The target is an integrase from Bacillales.

Target sequence: METNAVINQFIAEGLVGKAPNTIKSYRLSLEQFADYLDGSGANLTTFARSDVQFYIQRLETVEKRSASGVNRELAAIRSYCRWSGNDAAVADIRVTKPAKLTSKAPEWIDKSTRNRIIRETDRKRNKRDHAIIMTLLGCGLRVSELVALDRDDIDVSERKGMLHVRHAKGNKERYVPIPADTRRAITQYLDQRADAIPALFLSSLGKRVSVRAVQAMLSEYNVHPHQLRHSYVKALVDKGVDMATIMSLTGHSSADMVAWYSTPSEEEKAQAVANIFD

Starting binder sequence: MSEEVRRRFFELLDDPDLSDEEFMRRLYELFRRNPEGQEELFEFFLRRPRIFLGIDEDDFDDEGSEEFYRRMRELFGDEFDRFIEEERRRQQ

The two are predicted to dock like this:
């Protein structure tokens, strides 16, 4: 049976119920694998375990495919082998960079976890760490943006505050209002400073704090900076803040915001226009 | 790992003057001299690959995961590979 006929039969029989994008991906993956096999004197009906192992190694070392790309190719081959009855060919295949072992942190933290972290940093009386955490939670910055802040980027009083993000991703600067609790935390930290160093947040060595240092400090509370920023965005979304305002505050693109907004129902559309002429 | 090795490890994490390459070189030197701490080190960074790479989370994807494994293997070679094989077994 020719390569295309075998692949078509696998799709028709082995991928019943799979999403169209999965079917398209598996077809492409098997076409690429079949081309590799042809170059080594095998085909989809005759390949052995060594053919699969060498192909995976080639994807990793010669083609330098991502871990996700390698896993996608192997998943398609495993699915084909299960359908064709050649499971021995995929037994114990070694993948040098297993995609499943790196940490996948939750997208955001809930309110009780957030409040616990605020309380814990306050109890430790580390004014810098408390101010860093309050700024990430209250202003939604990326950690790279936070470490880049100078004292002159902050304009605070008891009743209002503004933070200037000068080194935003894509060179787009923005201004972010500073909530009261964050203003207080920053002020308390700056009251302890006796130097003229421009950087807002300092390391223990008296120099601009690094991204790695902030990430390491947050790891003591079992959180990542992206979780704090996502908690900020989620709070705004839950309050009904429009997408354009959130993008202005956080520096997200339209594409970044897609995951945060659902498609409105027909009832929601109808309600939105119901009083348009009032 | 010993209390002293842990202290020096966190001093490396906090040092703002280290480039990523200097950070990784000093990390390797510390744990080459203290190999009994390597499994704890691998476990720490496997759960926190962004800290090892020194990158913002917006940039961490499958390419970031590949870079993490590539760099860890460059530094620690067979010891890292054996740890990963053991971790894979534990999760099955």

All structures and binding effects described here are computed predictions rather than laboratory measurements.

## Variant 1: L46A

With L46A installed, the design is predicted to be an inferior binder. L46, in binder helix 3, rests against target L101, and the alanine version has no reliable placement. Alanine is probably too short to preserve that hydrophobic contact. The starting design remains the baseline.

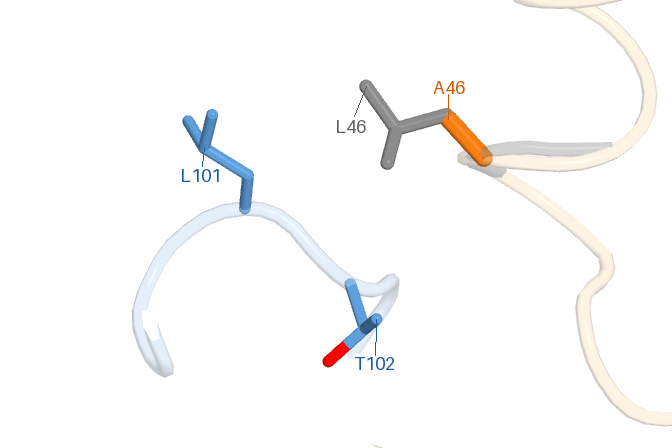
L46A overlaid on the baseline pose near target L101 and T102, with the old side chain gray, the new one orange and target residues blue. Here and below, any dashes link polar atoms that lie close in one sampled model; the discussion ignores those that don't recur across predictions.

## Variant 2: I51S and D62S

Should I51S and D62S be made, recognition of the target is expected to deteriorate sharply. I51, in binder helix 4, lies against target Q215 and forms a backbone hydrogen bond to target R212, while binder D62, in helix 5, has no lasting partner. The variant's position is uncertain. Losing isoleucine's hydrophobic bulk is the likelier cause, but the swaps are not separated, and neither is kept.

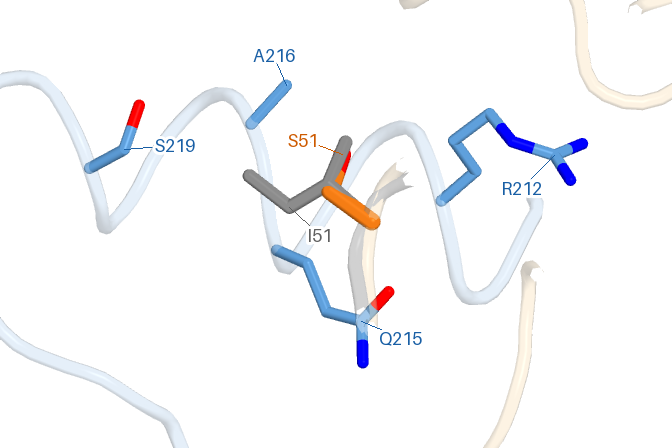
I51S overlaid on the baseline pose, with target R212, Q215, A216 and S219.

## Variant 3: D14H and Y69R

Together, D14H and Y69R seem to hurt predicted binding badly. D14, in binder helix 1, hydrogen-bonds to target S204. Y69, in binder helix 5, touches target P98 and T102 and bonds to the latter's backbone. No dependable complex emerges after the swaps, so either could be responsible, and both are dropped.

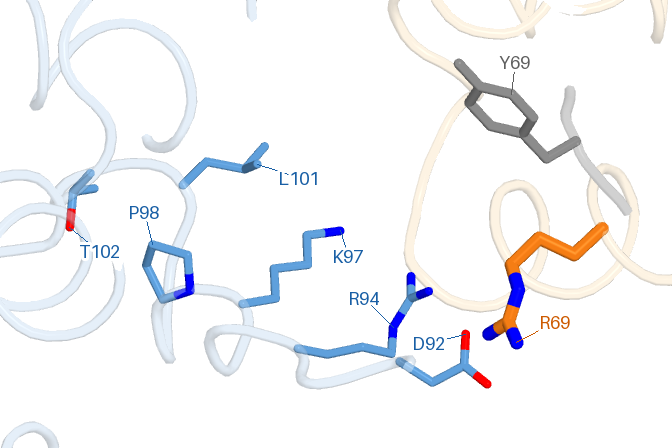
Y69R among target residues including K97, P98, L101 and T102.

## Variant 4: D58Q

Under D58Q, the modelled interface becomes weaker. Binder loop residue D58 forms a salt bridge with target R142. Glutamine can still hydrogen-bond but lacks the negative charge, which plausibly explains the loss, although the variant cannot be placed with confidence. D58 stays.

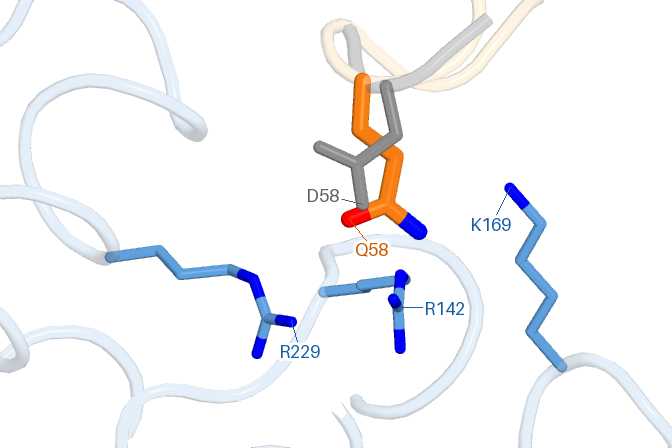
D58Q overlaid on the baseline pose, with target R142, K169 and R229.

## Variant 5: P16A and R48Y

The computed effect of P16A with R48Y is favorable. Both sit in binder loops. P16 lies against target S203, L205 and K207, whereas alanine only grazes target R208 and S210. Y48 retains the arginine's contacts with target S219 and H224 and adds a hydrogen bond to the S219 backbone.

The binder also shifts, so that its E57 meets target P225, its D62 meets target K100, and its S65 bonds to the backbone of target L101. This comparison cannot apportion the credit, and both swaps enter the baseline.

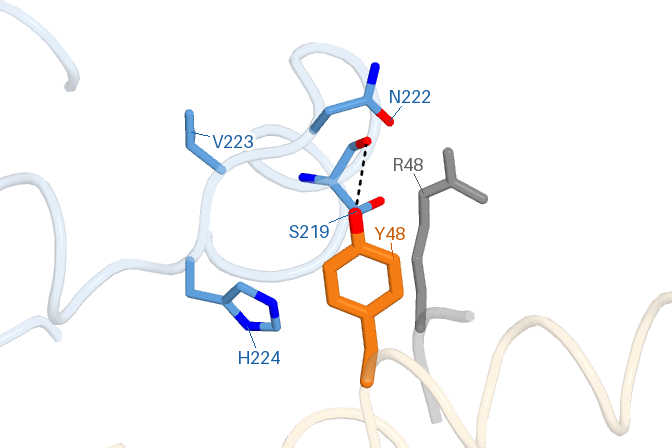
R48Y beside target S219, N222, V223 and H224.

## Variant 6: E74D

Per the model, binding after E74D stays about level with the baseline. Neither acid holds a steady target contact from this spot in binder helix 5, so shortening the side chain appears to matter little, even though the binder repositions. The baseline keeps E74.

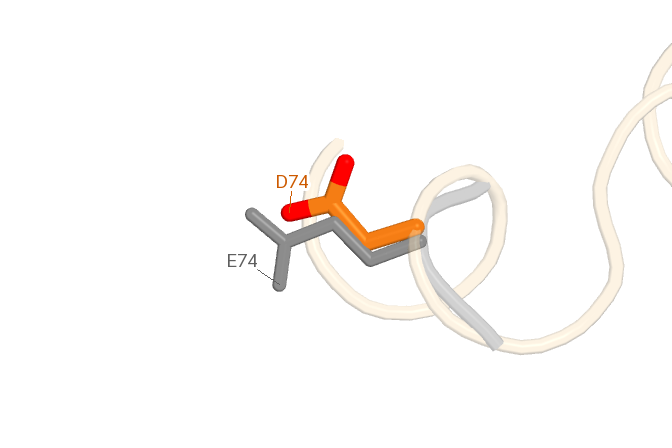
E74D with the baseline binder overlaid on the new pose and no target residue close enough to draw.

## Variant 7: E57Y and F68I

With E57Y and F68I installed, the design is predicted to be a far poorer binder. Binder loop residue E57 touches target P225 and H226, but tyrosine retains only H226. In binder helix 5, F68 leans on target L101, a contact isoleucine fails to hold.

As the binder moves, its F52 and I55 lose backbone hydrogen bonds to target R212 and Q215, and its P49 leaves target L101. New contacts from binder I84 and R88 to target L101 and P98 apparently cannot compensate. Either swap could drive the loss, and neither is kept.

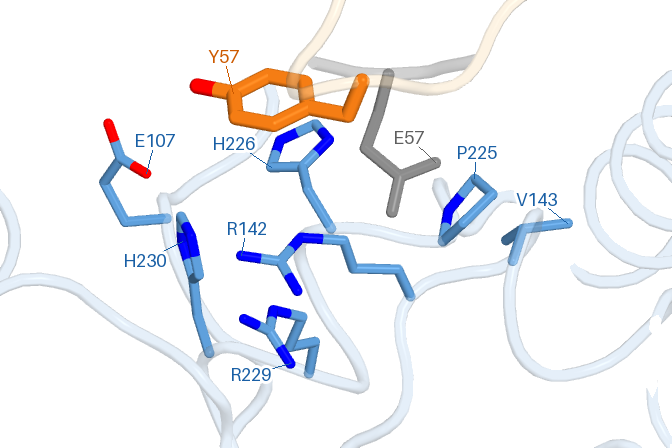
E57Y with target residues including R142, P225, H226 and R229.

## Variant 8: E85Q

Should E85Q be made, predicted recognition continues essentially unaltered. E85, in binder helix 6, only brushes target R65 and S66, and glutamine finds no stable partner. The charge seems to contribute little in this pose. E85 stays.

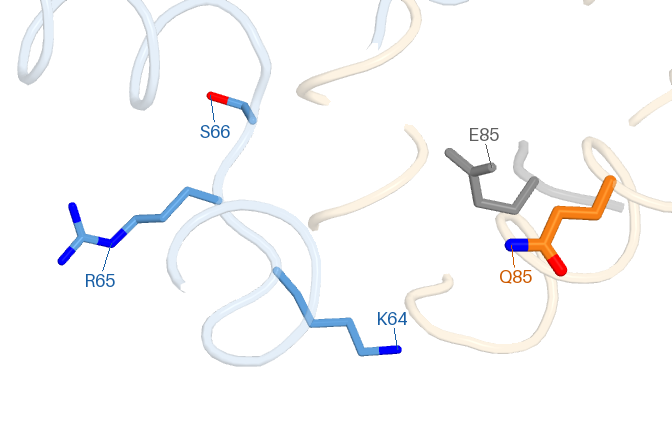
E85Q near target K64, R65 and S66.

## Variant 9: A16P

The A16P swap seems to help modelled binding. Restoring proline to this binder loop trades glancing contacts with target R208 and S210 for packing against target S203 and K207. Its ring probably both fills space and stiffens the loop. Farther away, binder D78, E79 and E85 gain salt bridges to target R82, K18 and R72, respectively.

This becomes the baseline. It differs from the start only by R48Y, which shows that the tyrosine is a predicted gain on its own.

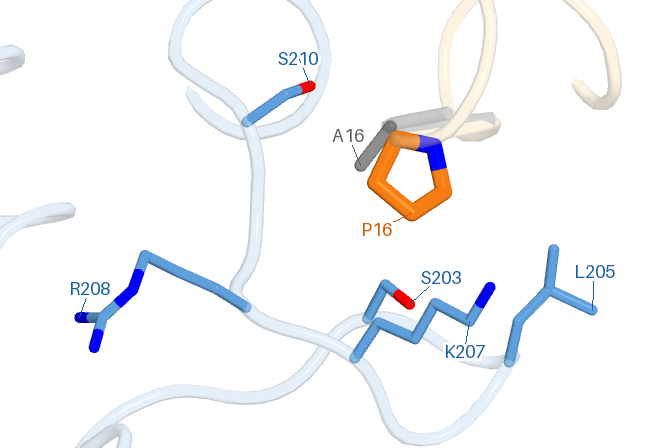
A16P with the previous binder overlaid on the new pose, near target S203, L205, K207, R208 and S210.

## Variant 10: I55T

Under I55T, the computed interface becomes neither clearly stronger nor weaker. This binder loop residue bonds to target Q215 through its backbone, which threonine does too. The pose adjusts: binder P16 gains target L205, binder E57 stops resting on target H226, and binder D78 and E79 lose their salt bridges. Those bridges therefore look dispensable. I55 is retained.

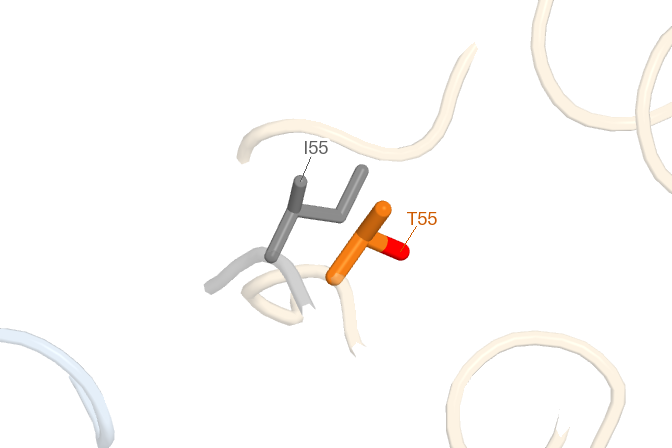
I55T, with no target residue near enough to show.

## Variant 11: D20E and D56F

The predicted effect of D20E with D56F is strongly detrimental. In binder helix 2, E20 preserves the salt bridge to target R212. Binder loop residue D56 hydrogen-bonds to both the side chain and backbone of target S144, whereas phenylalanine merely lies against target S144 and V211.

The binder shifts, losing its D78 and E79 salt bridges and the contact between its own R82 and target T22. The missing S144 bonds are the likeliest cause, though D56F is not tested alone. Both swaps are discarded.

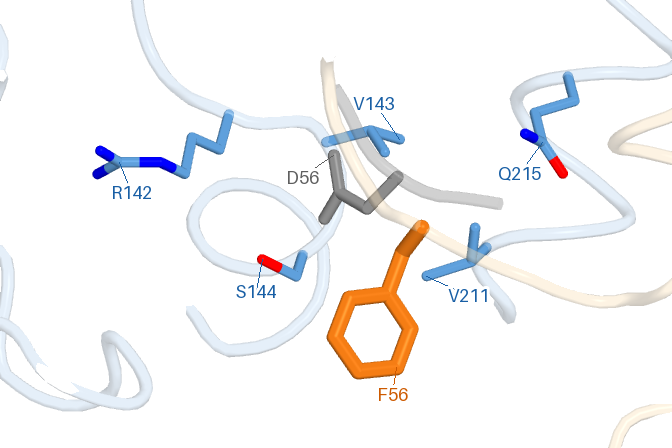
D56F with target R142, V143, S144, V211 and Q215.

## Variant 12: L13I

Per the model, binding after L13I falls below the baseline. From binder helix 1, both side chains touch target R212 and A216. The bridge from binder D78 to target R82 disappears, but I55T loses it without evident cost, so the contacts do not explain the result. Isoleucine branches nearer the backbone and may suit the helix less well. L13 stays.

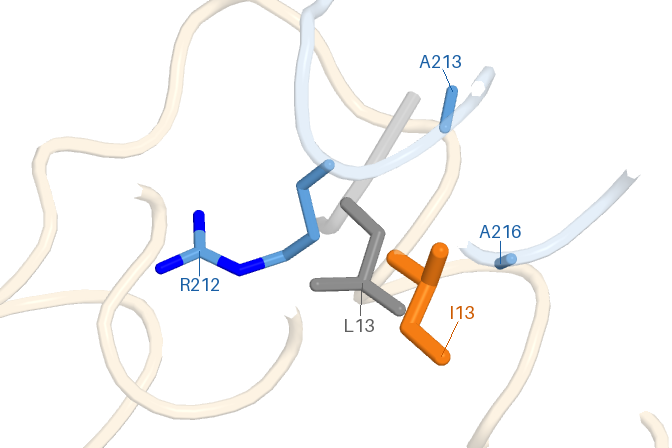
L13I beside target R212, A213 and A216.

## Variant 13: Y48L

With Y48L installed, the design is expected to be a much weaker binder. Binder loop residue Y48 rests on target S219 and H224 and bonds to the S219 backbone, while the leucine variant finds no convincing pose. Tyrosine outperforms both arginine and leucine here, suggesting that the site favors a flat ring with a polar tip. Y48 stays.

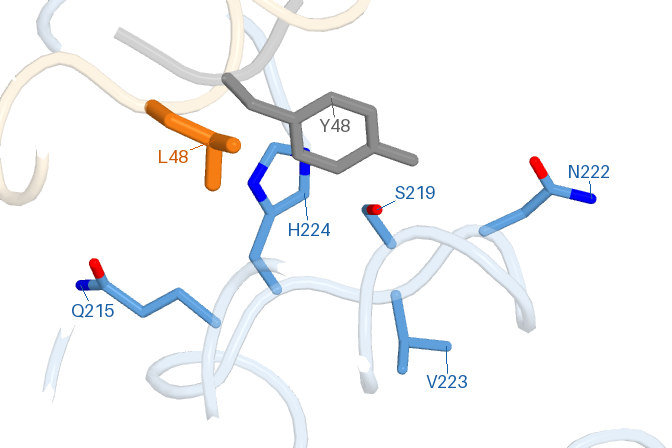
Y48L overlaid on the baseline pose, with target Q215, S219, N222, V223 and H224.

## Variant 14: D14P and R73K

Should D14P and R73K be made, modelled recognition deteriorates severely, leaving the binding geometry unresolved. Proline removes binder D14's hydrogen-bonding group for target S204 and may distort helix 1. R73, in binder helix 5, sits near the like-charged target R78, and lysine keeps that charge. D14P is the more drastic swap, but its share is not isolated. Neither is kept.

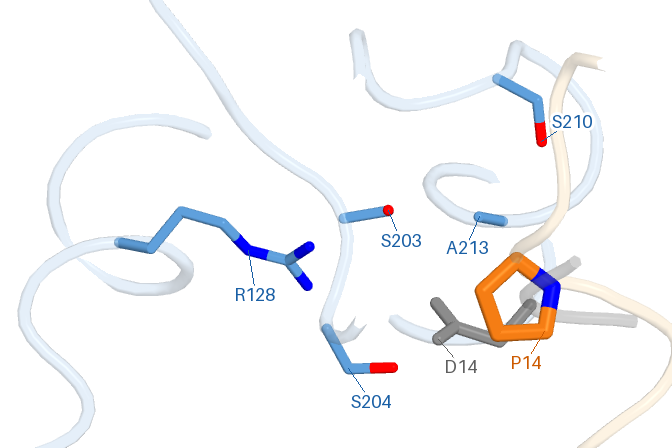
D14P overlaid on the baseline pose, near target residues including R128, S203 and S204.

## Variant 15: Y69L

The Y69L swap seems to do little to predicted binding. Y69, in binder helix 5, touches target P98 and L101 and bonds to the backbone of target A99, and leucine keeps none of this. Binder P49 moves from target L101 to T102, binder F68 gains target T102, and binder I84 gains target L101. Binder E57 and F60 lose target P225 and L101, respectively.

The new packing may offset the losses. This also hints that variant 3 suffers from something beyond tyrosine's removal. The baseline keeps Y69.

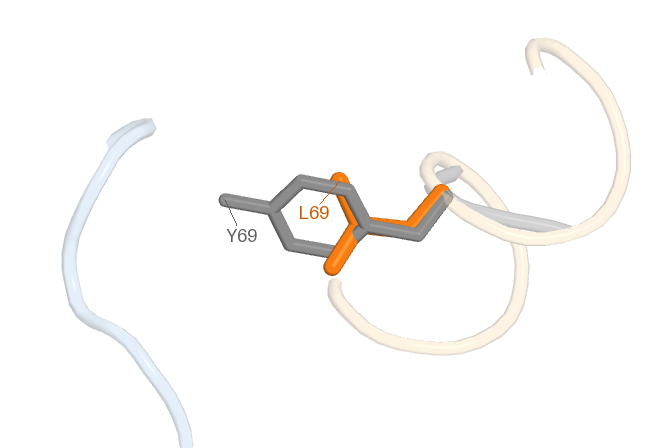
Y69L with the baseline binder overlaid on the new pose and no target residue within drawing range.

## Variant 16: L13R and D56R

Under L13R and D56R, the interface is predicted to become far weaker, with no trustworthy pose. In binder helix 1, a positive charge replaces the leucine lying against target R212 and A216. In the binder loop, another replaces the aspartate bonded to target S144, near target R142. Repulsion is plausible at either site, and both swaps are dropped.

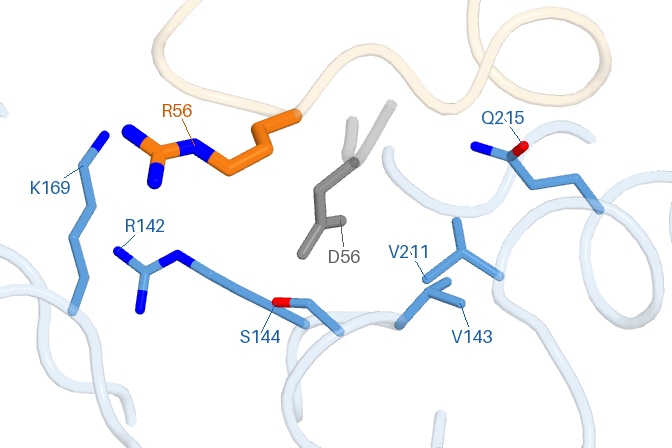
D56R overlaid on the baseline pose, with target residues including R142, S144 and K169.

## Variant 17: R50Y

The computed effect of R50Y is strongly favorable. R50, in binder helix 4, only skims target Q215 and H224. Tyrosine settles against target Q215 and P225 and hydrogen-bonds to target H224, so its rigid ring and hydroxyl probably fit better than a flexible charged chain. Binder E57 also gains a backbone hydrogen bond to target Q215, while binder P16 loses target K207. The swap is kept.

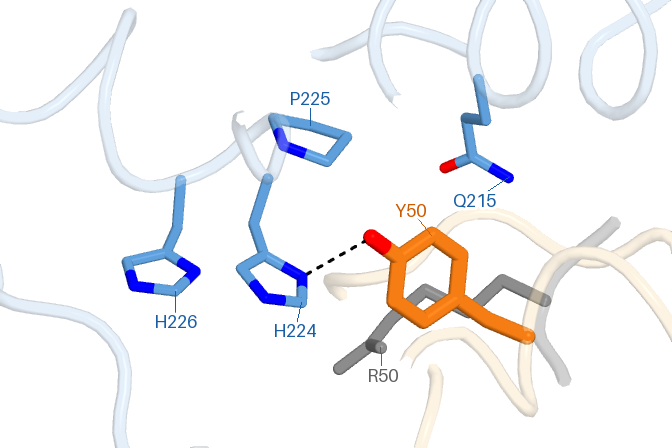
R50Y with target Q215, H224, P225 and H226.

## The resulting design

Variant 17 is the best design overall. It carries R48Y and R50Y and is predicted to bind far better than the start, with a confidently modelled interface.

Final binder sequence: MSEEVRRRFFELLDDPDLSDEEFMRRLYELFRRNPEGQEELFEFFLRYPYIFLGIDEDDFDDEGSEEFYRRMRELFGDEFDRFIEEERRRQQ

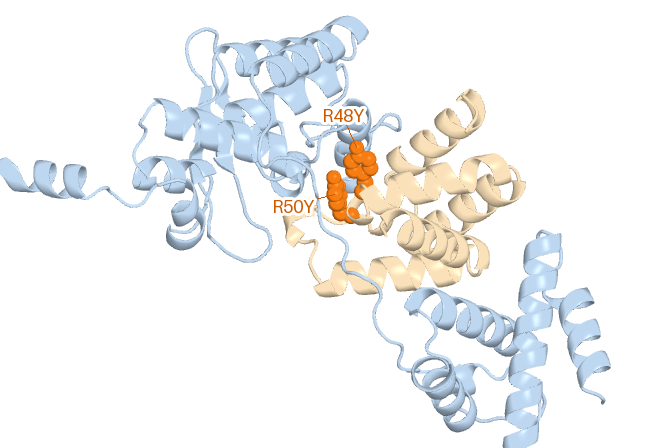
The final complex, with the target pale blue, the binder pale orange and the R48Y and R50Y side chains as orange spheres.

## What this target wants

The predictions favor tyrosines at binder positions 48 and 50, facing target Q215, S219, H224 and P225. Single swaps also support leucine at binder positions 13 and 46, proline at 16, and a negative charge at 58 opposite target R142.

Paired swaps suggest, less firmly, keeping binder D14 and D56 to bond with target S204 and S144, binder E57 beside target H226, and hydrophobic bulk at binder I51 and F68. Binder positions 55, 69, 74 and 85 tolerate the swaps tried without a clear gain.

The predictions argue against trimming or reshaping the binder's leucines at 13 and 46, neutralizing its D58, or replacing its Y48 ring with an aliphatic chain. More tentatively, they disfavor proline in binder helix 1 and new positive charges near the target's arginines.